# Fitting a minibinder to a winged helix protein

The surface we are looking at belongs to a winged helix DNA-binding domain-containing protein from Amycolatopsis. It is mostly helical, with a few loops, and mixes leucine, valine, alanine and phenylalanine with some polar and charged residues.

Target sequence: MPAFQRELDPLLLLPVRLFIACLLADMRWCEDVTVQGVLGLSERKFAPHVERLRVAGYLESQTEGRRVKLRLTTLGLDRLTEHVKVLNRVASTAAELVAAQRAALRPPDRL

Starting minibinder, 80 residues: SKEEMIEELKELAKEFGIDPEYYEAFEEFIKNPNPKTLQKFNEVMEKLEEEAEEKGDEKAMLFLIYISYNAVTFFLKKLA

Structure prediction before any mutation:
């Protein structure tokens, strides 16, 4: 455990923010309501997570009329990629090697 | 399989002293994926993260990492 703590990204530890980053991993513009809808979150619960990622420079937003679109930045993808590498190592070294081996065969898309 | 993944998670939870509510929310999401079970899973994970961080509980943080990886992998697979 201690060896991978320095590589963990606090912003991506929560599954909701990890899900947001993964959904945007292809670095394409995606409407915020689409991401929000896939996650099943109210605007009140979704918006703070988007804002935390945006302020950290992991994603950017663009307004086209009344629509807001989101895209993962290069920084966001780099941080997600490194975070996922740590997750893979944890899965590989956990007491449940079978689950870790199966998890390693299912990497996040676009990574 | 889903059943094997859930059993392995339960064994890890027992080893780490993790409250059943955390892996039960995961189990419900995996077995019946929909907005309600996903929302509940996200809420429970936020609680786990807050408690683990407050207490400096490294085992709970490791559990959070492990369960998050499995949930994300499952979720993205469903989208493909």
């Amino acid at each position: 455990m201690p060896a991978f703590q320095r590589e963990l990204d606090p912003l991506l530890l929560l599954p909701v923010r990890l899900f947001i980053a993964c959904l945007l991993a292809d670095m394409r513009w995606c409407e915020d309501v689409t991401v929000q809808g896939v996650l099943g979150l109210s605007e009140r619960k979704f918006a703070p997570h988007v804002e935390r990622l945006r302020v950290a420079g992991y994603l950017e937003s663009q307004t086209e009329g009344r629509r807001v679109k989101l895209r993962l930045t290069t920084l966001g993808l780099d941080r997600l990629t490194e975070h996922v590498k740590v997750l893979n190592r944890v899965a590989s070294t956990a007491a449940e090697l079978v689950a870790a081996q199966r998890a390693a065969l299912r990497p996040p898309d676009r990574l | 399989s889903k059943e094997e993944m859930i059993e392995e998670l339960k064994e890890l939870a027992k080893e780490f002293g993790i409250d059943p509510e955390y892996y039960e929310a995961f189990e419900e999401f995996i077995k019946n994926p929909n907005p309600k079970t996903l929302q509940k899973f996200n809420e429970v994970m936020e609680k786990l993260e807050e408690e683990a961080e407050e207490k400096g509980d490294e085992k709970a943080m490791l559990f959070l990492i492990y369960i998050s990886y499995n949930a994300v992998t499952f979720f993205l697979k469903k989208l493909a």

Every structure and outcome here is a computed prediction, unconfirmed by experiment. Each step mutates the best design so far, and only improvements carry forward. We begin with a design that cannot be placed on the target with confidence.

## Binder helices 1 and 3

Would glutamine in place of Glu8, with tyrosine in place of Leu38, make the binder better? Probably not; it looks worse. The mutations sit in helices 1 and 3 respectively, but neither design has a reliable pose, so contacts cannot tell us why.

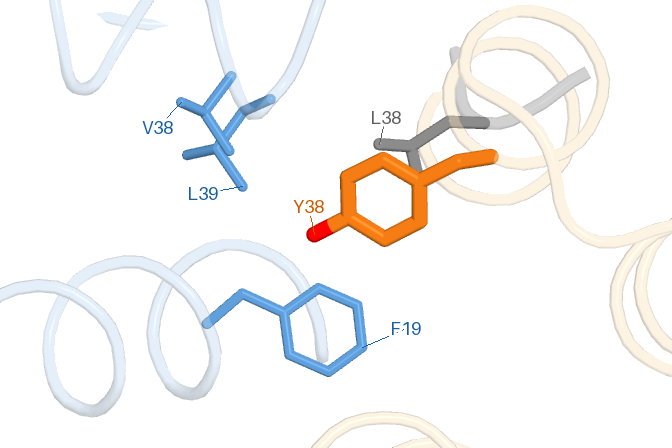
Tyrosine (orange, the new side chain) replaces Leu38 (gray, the old), with target Phe19, Val38 and Leu39 in blue. In every panel, a dashed line is a polar contact in that particular model; the text follows the consensus of the predictions, so the two can differ.

Would ordering methionine in place of Glu15 give us a better binder than we have now? Yes, by prediction, and we keep it. Where there was no dependable pose, Met15 in helix 1 now rests against target Leu97 and Gln101. A flexible, nonpolar side chain plausibly suits that leucine better than a carboxylate does.

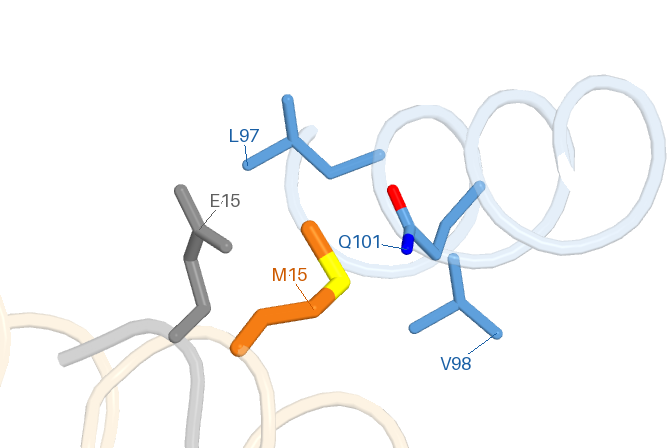
Methionine in place of Glu15, with target Leu97, Val98 and Gln101.

## Binder helices 4 and 1

If we introduce alanine in place of Tyr66 and leucine in place of Val72, both in helix 4, should we expect improvement? Yes, a large one, and both carry forward. Tyr66 lay against target Ala91 and Ala94, whereas alanine only grazes Ala94. Leu72 keeps valine's contacts with target Leu18 and Phe19 and adds Cys22 and Val84. Among other gains and losses, helix 1 picks up contacts with target Ala94 and Val98. Less bulk at one site and more reach at the other may seat the binder better, but we cannot divide the credit.

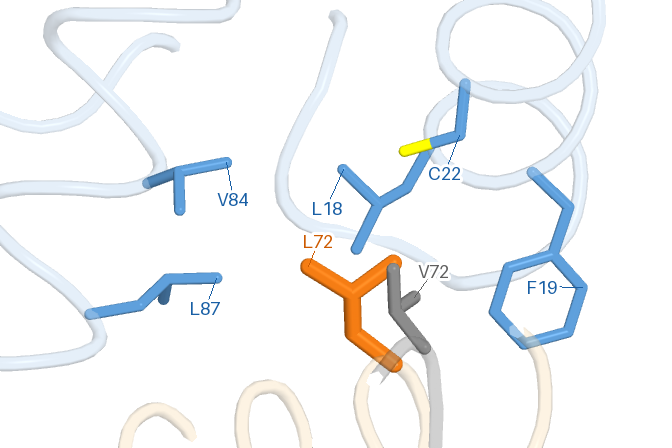
Leucine in place of Val72, with target Leu18, Phe19, Cys22 and Val84.

Should we consider isoleucine in place of Glu11, with leucine in place of Glu58, a downgrade? No, the prediction is a lateral move, so we keep neither. In helix 1, Ile11 still meets target Val98 and Arg102 and adds Gln101, but gives up the salt bridge to Arg102. In helix 4, position 58 lets go of target Pro2. Gains and losses may cancel.

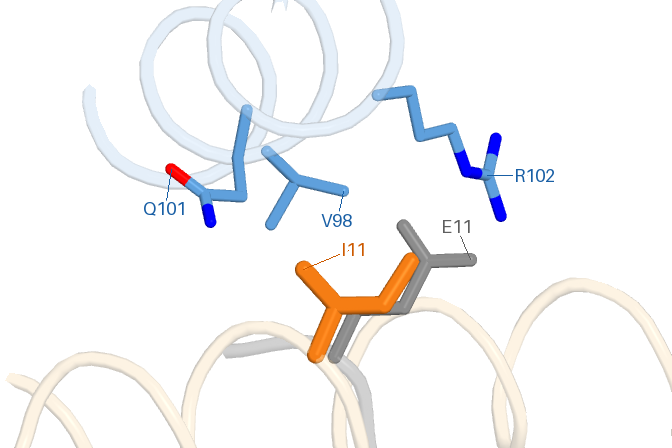
Isoleucine in place of Glu11, with target Val98, Gln101 and Arg102.

Suppose someone claims that glycine in place of Ala71 makes a better binder. Do we agree? We disagree; predicted binding is far worse. Alanine only brushes target Phe19, yet with glycine the binder has no trustworthy placement. Glycine loosens helices, so the damage may be to helix 4 itself.

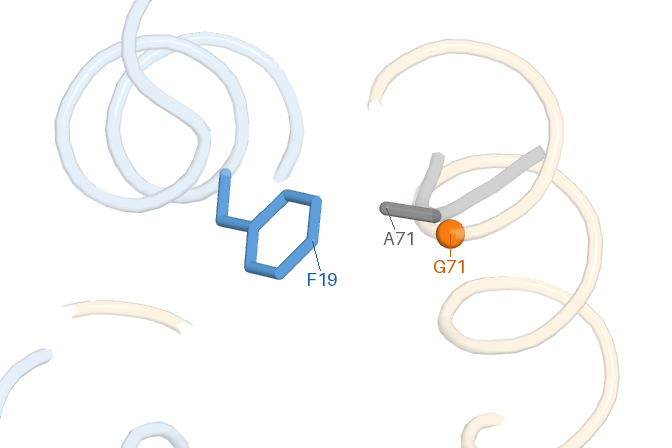
Glycine in place of Ala71, with target Phe19.

Is predicted binding lower or higher with alanine in place of Glu58? Lower. The contact with target Pro2 disappears, and binder Leu72 slips off target Cys22. The earlier variant with leucine here also lost Pro2 without a net decline, so that contact may not be the explanation.

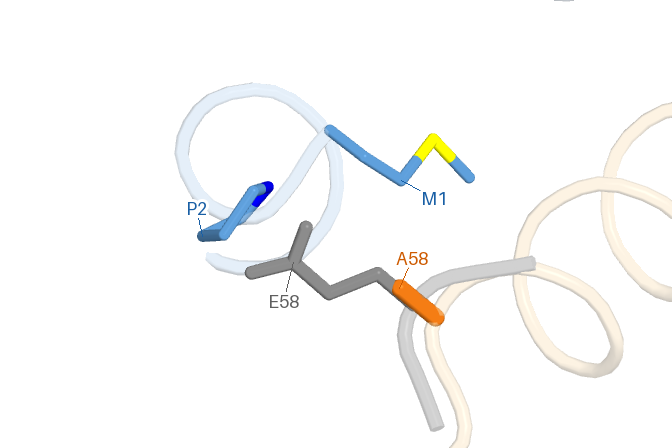
Alanine in place of Glu58, with target Met1 and Pro2.

Would arginine in place of Glu58, with valine in place of Ala71, make the binder better? Probably not; it looks far worse. The pose that put these positions by target Pro2 and Phe19 becomes uncertain. Either the charge reversal or a branched side chain ill suited to helices could be responsible.

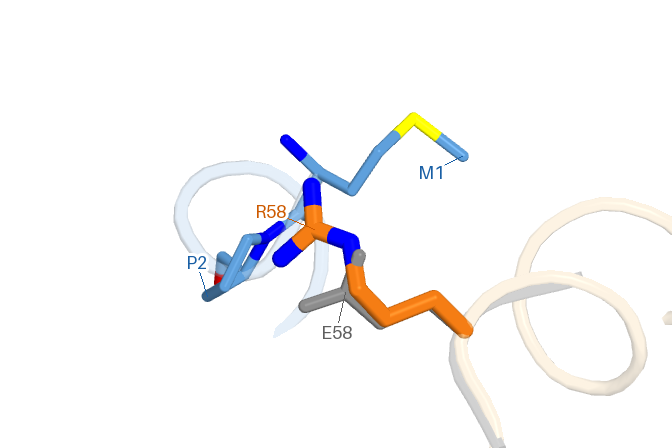
Arginine in place of Glu58, laid onto the earlier design's pose, with target Met1 and Pro2.

Would ordering glutamine in place of Met61 get us a better binder? No, a worse one is predicted. This helix 4 position stays against target Gln5 and even gains a hydrogen bond to it, while binder Leu72 loses target Cys22. A new hydrogen bond replaces bonds to water, so it may not repay the loss of a nonpolar side chain.

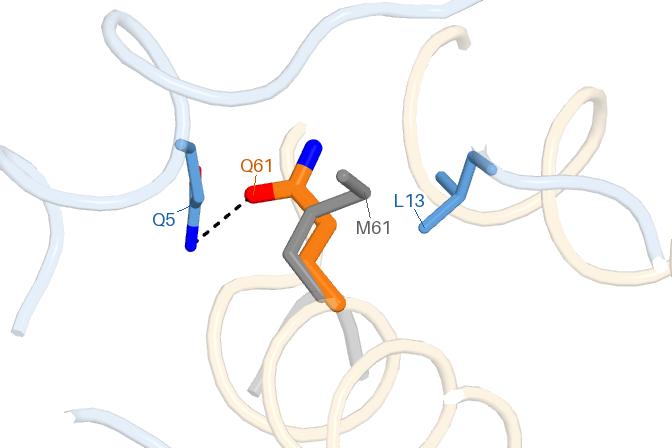
Glutamine in place of Met61, with target Gln5 and Leu13.

If we put aspartate in place of Leu12, should the binder improve? No, expect a steep decline. Leucine nestles against target Ala94 and Val98, while aspartate holds no lasting contact. Its helix 1 neighbors suffer too: Glu11 loses target Val98 and the bridge to Arg102, and Met15 loses target Leu97. A short, charged group seems poorly matched to this nonpolar patch.

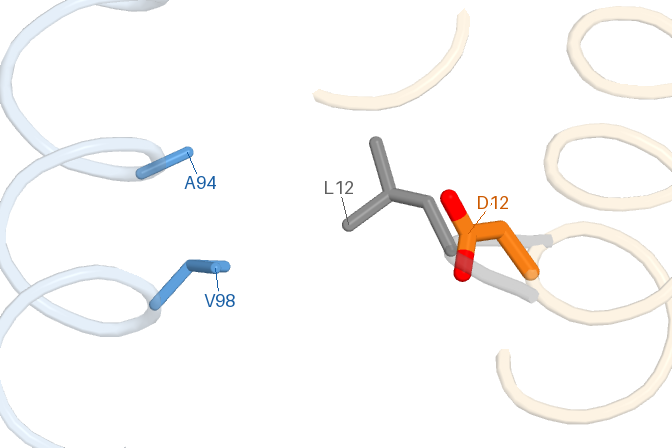
Aspartate in place of Leu12, with target Ala94 and Val98.

Is leucine in place of Ala71, with tyrosine in place of Phe75, a downgrade from the best design so far? Yes, a large one is predicted. Binder Phe75 covered target Phe19, Leu23 and Leu39, with Ala71 just reaching Phe19; now no pose is convincing. Crowding at 71 or a buried hydroxyl at 75 could each explain it.

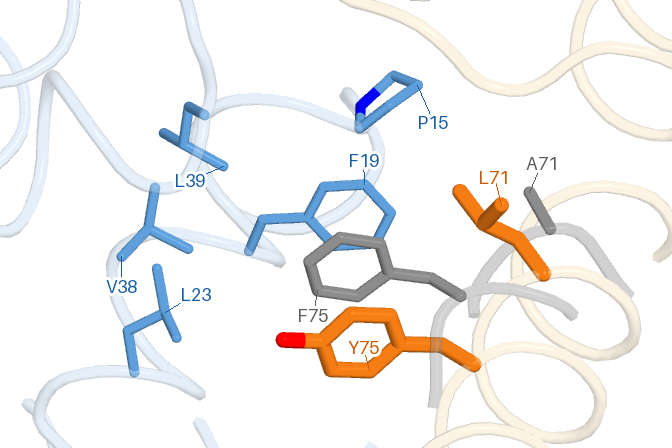
Leucine in place of Ala71 and tyrosine in place of Phe75, with target Phe19, Leu23 and Leu39.

Would you agree that methionine in place of Leu62 beats the best design so far? You should; it is predicted to bind better, and it stays. Leucine in helix 4 met target Met1 and Val90, while methionine meets Phe4, Val90 and Ala94. Its longer, unbranched chain may fit more easily between the target's N-terminal segment and C-terminal helix.

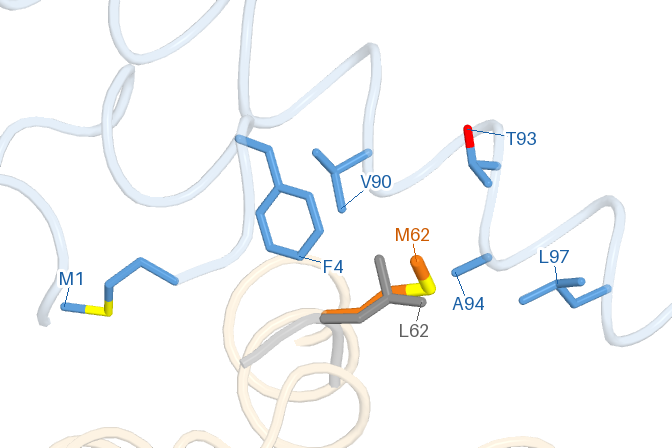
Methionine in place of Leu62, with target Met1, Phe4, Val90 and Ala94.

## The target's C-terminal helix and its patch around Leu14

Does modelled binding fall or rise with glutamine in place of Glu8 and tyrosine in place of Phe16? It falls. Either residue at position 8 only skims target Val98 and Arg102, while Tyr16 keeps little of phenylalanine's contact with target Leu97. That makes the hydroxyl a suspect, although these helix 1 mutations are not separated.

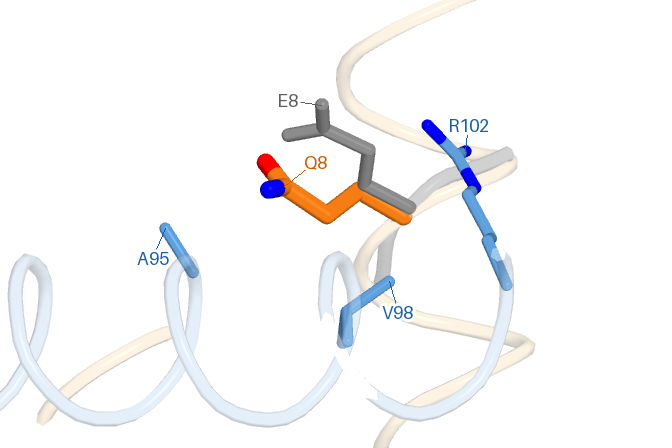
Glutamine in place of Glu8, with target Ala95, Val98 and Arg102.

Would lysine in place of Glu49 make the binder better? Probably not; it looks worse. From helix 3, glutamate hardly reached target Leu13 and Leu14, while lysine lies against both and Pro10. Binder Asn42 loses target Pro15, but other contacts appear, so the contacts do not explain the decline.

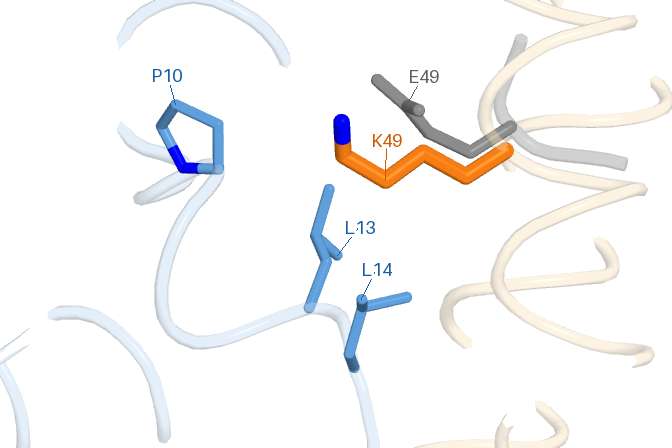
Lysine in place of Glu49, with target Pro10, Leu13 and Leu14.

Would we get a better binder by ordering leucine in place of Phe16? No, we should expect a much worse one. Leucine fails to hold target Leu97, and the pose shifts. Binder Leu12 loses target Ala94, and Met15 loses target Leu97 and Val98. The phenyl ring may brace this whole stretch of helix 1.

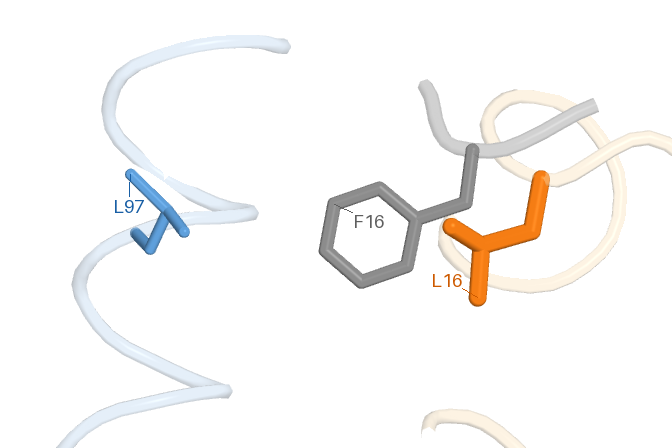
Leucine in place of Phe16, with target Leu97.

With aspartate in place of Glu8 and phenylalanine in place of Glu46, should we expect improvement? No, expect a large decline. Glu8 scarcely reached target Arg102; Asp8 forms a salt bridge with it, while binder Glu11 loses its own. In helix 3, position 46 meets target Leu14 either way. Exchanging bridges may be costly, but does not clearly account for so large a drop.

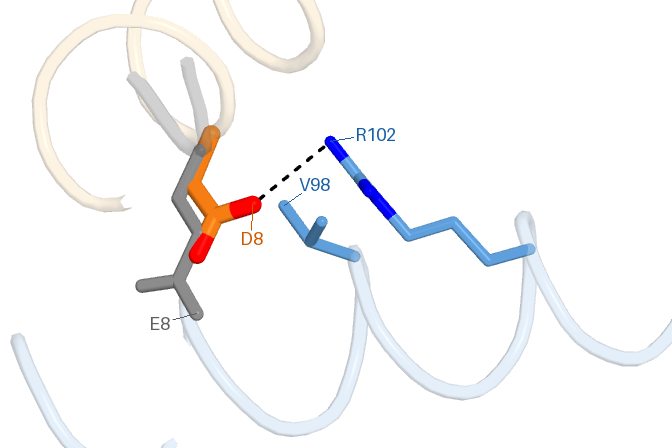
Aspartate in place of Glu8, with target Val98 and Arg102.

Should tryptophan in place of Met15, with isoleucine in place of Met45, count as a downgrade? Yes, a severe one by prediction. Trp15 retains target Gln101 but loses Leu97 and Val98, and binder Phe16 also leaves Leu97. Position 45 in helix 3 keeps target Pro15. The bulky indole may not fit where methionine did, though isoleucine could share the blame.

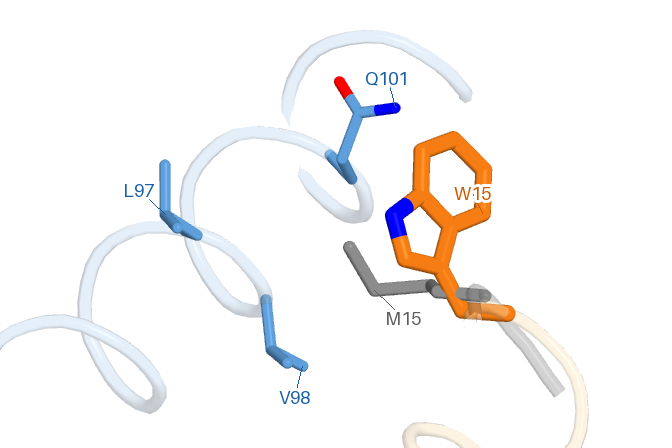
Tryptophan in place of Met15, with target Leu97, Val98 and Gln101.

## Around target Phe19 and Leu87

Someone says that tyrosine in place of Asn42, with leucine in place of Ile65, improves the binder. Do we agree? We do; computed binding is better, and both carry forward. In helix 3, Tyr42 keeps target Pro15 and Val16, adds Phe19 and Leu41, and hydrogen-bonds to the backbone of Leu39 instead of Val16. Binder Phe29 and Leu38 give up target Phe19. In helix 4, Leu65 meets target Phe4, Leu8, Leu87 and Val90, just as isoleucine did. Tyrosine's reach is a tempting explanation, but leucine's greater preference for helices could also matter.

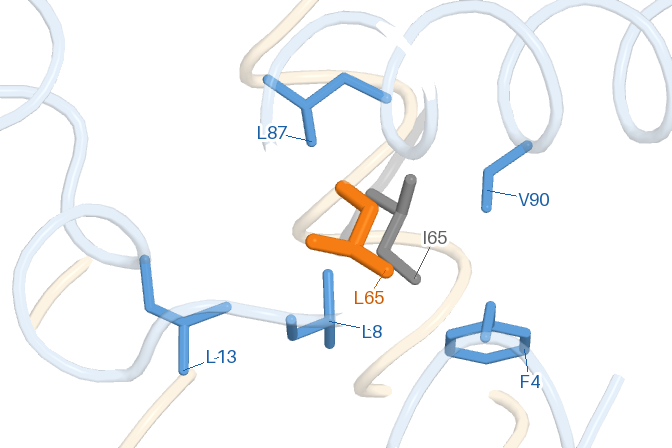
Leucine in place of Ile65, with target Phe4, Leu8, Leu87 and Val90.

Is predicted binding lower or higher with phenylalanine in place of Tyr69? Neither; it is essentially the same, and tyrosine stays. The helix 4 ring still lies on target Leu87, Asn88 and Ala91, so the lost hydrogen bond to Asn88 appears to be worth little.

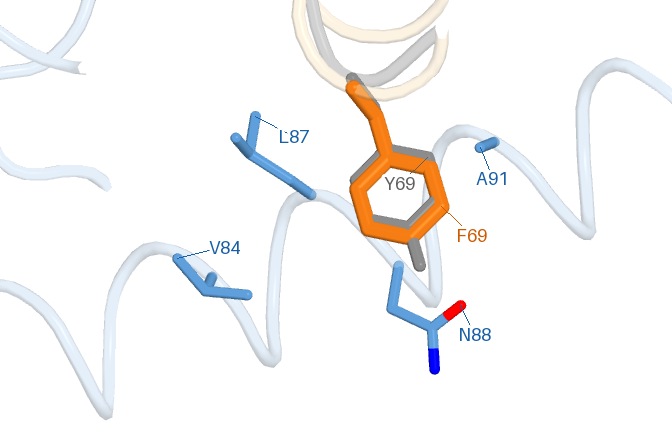
Phenylalanine in place of Tyr69, with target Leu87, Asn88 and Ala91.

Would methionine in place of Glu8, together with phenylalanine in place of Tyr69, make the binder better? Probably not; it looks unchanged, and we keep neither. Met8 holds target Val98 but drops Ala95, and Phe69 again lacks the bond to target Asn88. Neither lost contact seems essential.

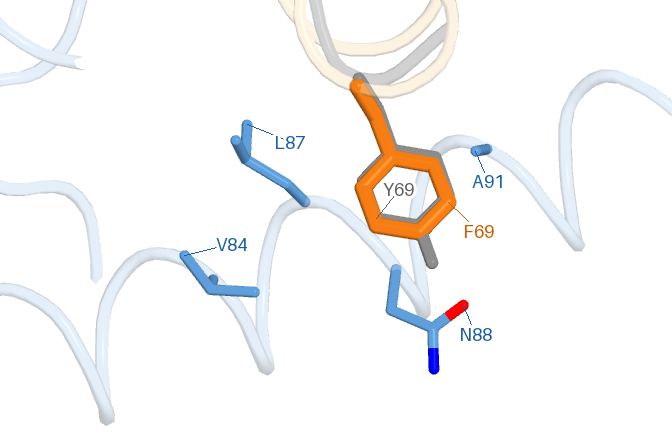
Phenylalanine in place of Tyr69 in the paired variant, with target Val84, Leu87, Asn88 and Ala91.

## The whole interface

The best design overall is predicted to bind far better than the start. It carries the new residues Met15, Tyr42, Met62, Leu65, Ala66 and Leu72.

Final sequence: SKEEMIEELKELAKMFGIDPEYYEAFEEFIKNPNPKTLQKFYEVMEKLEEEAEEKGDEKAMMFLLAISYNALTFFLKKLA

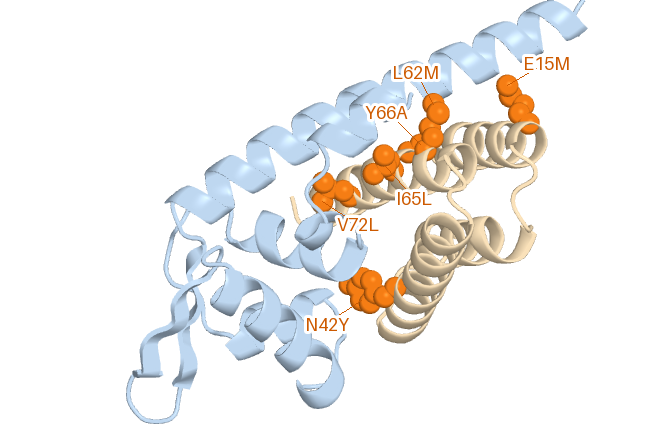
The final complex, with the target pale blue, the binder pale orange and side chains that differ from the start as orange spheres.

So what does this target want? Along its Ala94, Leu97 and Val98, the predictions favor nonpolar side chains of particular shapes from binder helix 1: leucine at 12, methionine at 15 and phenylalanine at 16. From helix 4 they favor flexible methionine at 62, near target Phe4 and Ala94, and accept either tyrosine or phenylalanine at 69.

Two further choices are favored as pairs: small Ala66 with longer Leu72, and Tyr42 with Leu65. Binder Tyr42, Leu72 and Phe75 together surround target Phe19 with aromatic and aliphatic surface, while binder Glu11 and Glu43 form salt bridges with target Arg102 and Lys45.

The predictions disfavor aspartate at binder position 12, leucine at 16, lysine at 49, alanine at 58 and glutamine at 61, and every variant that replaces Ala71 fares far worse. They favor well-fitted nonpolar packing on intact helices, and an extra contact or hydrogen bond alone is no assurance of a gain.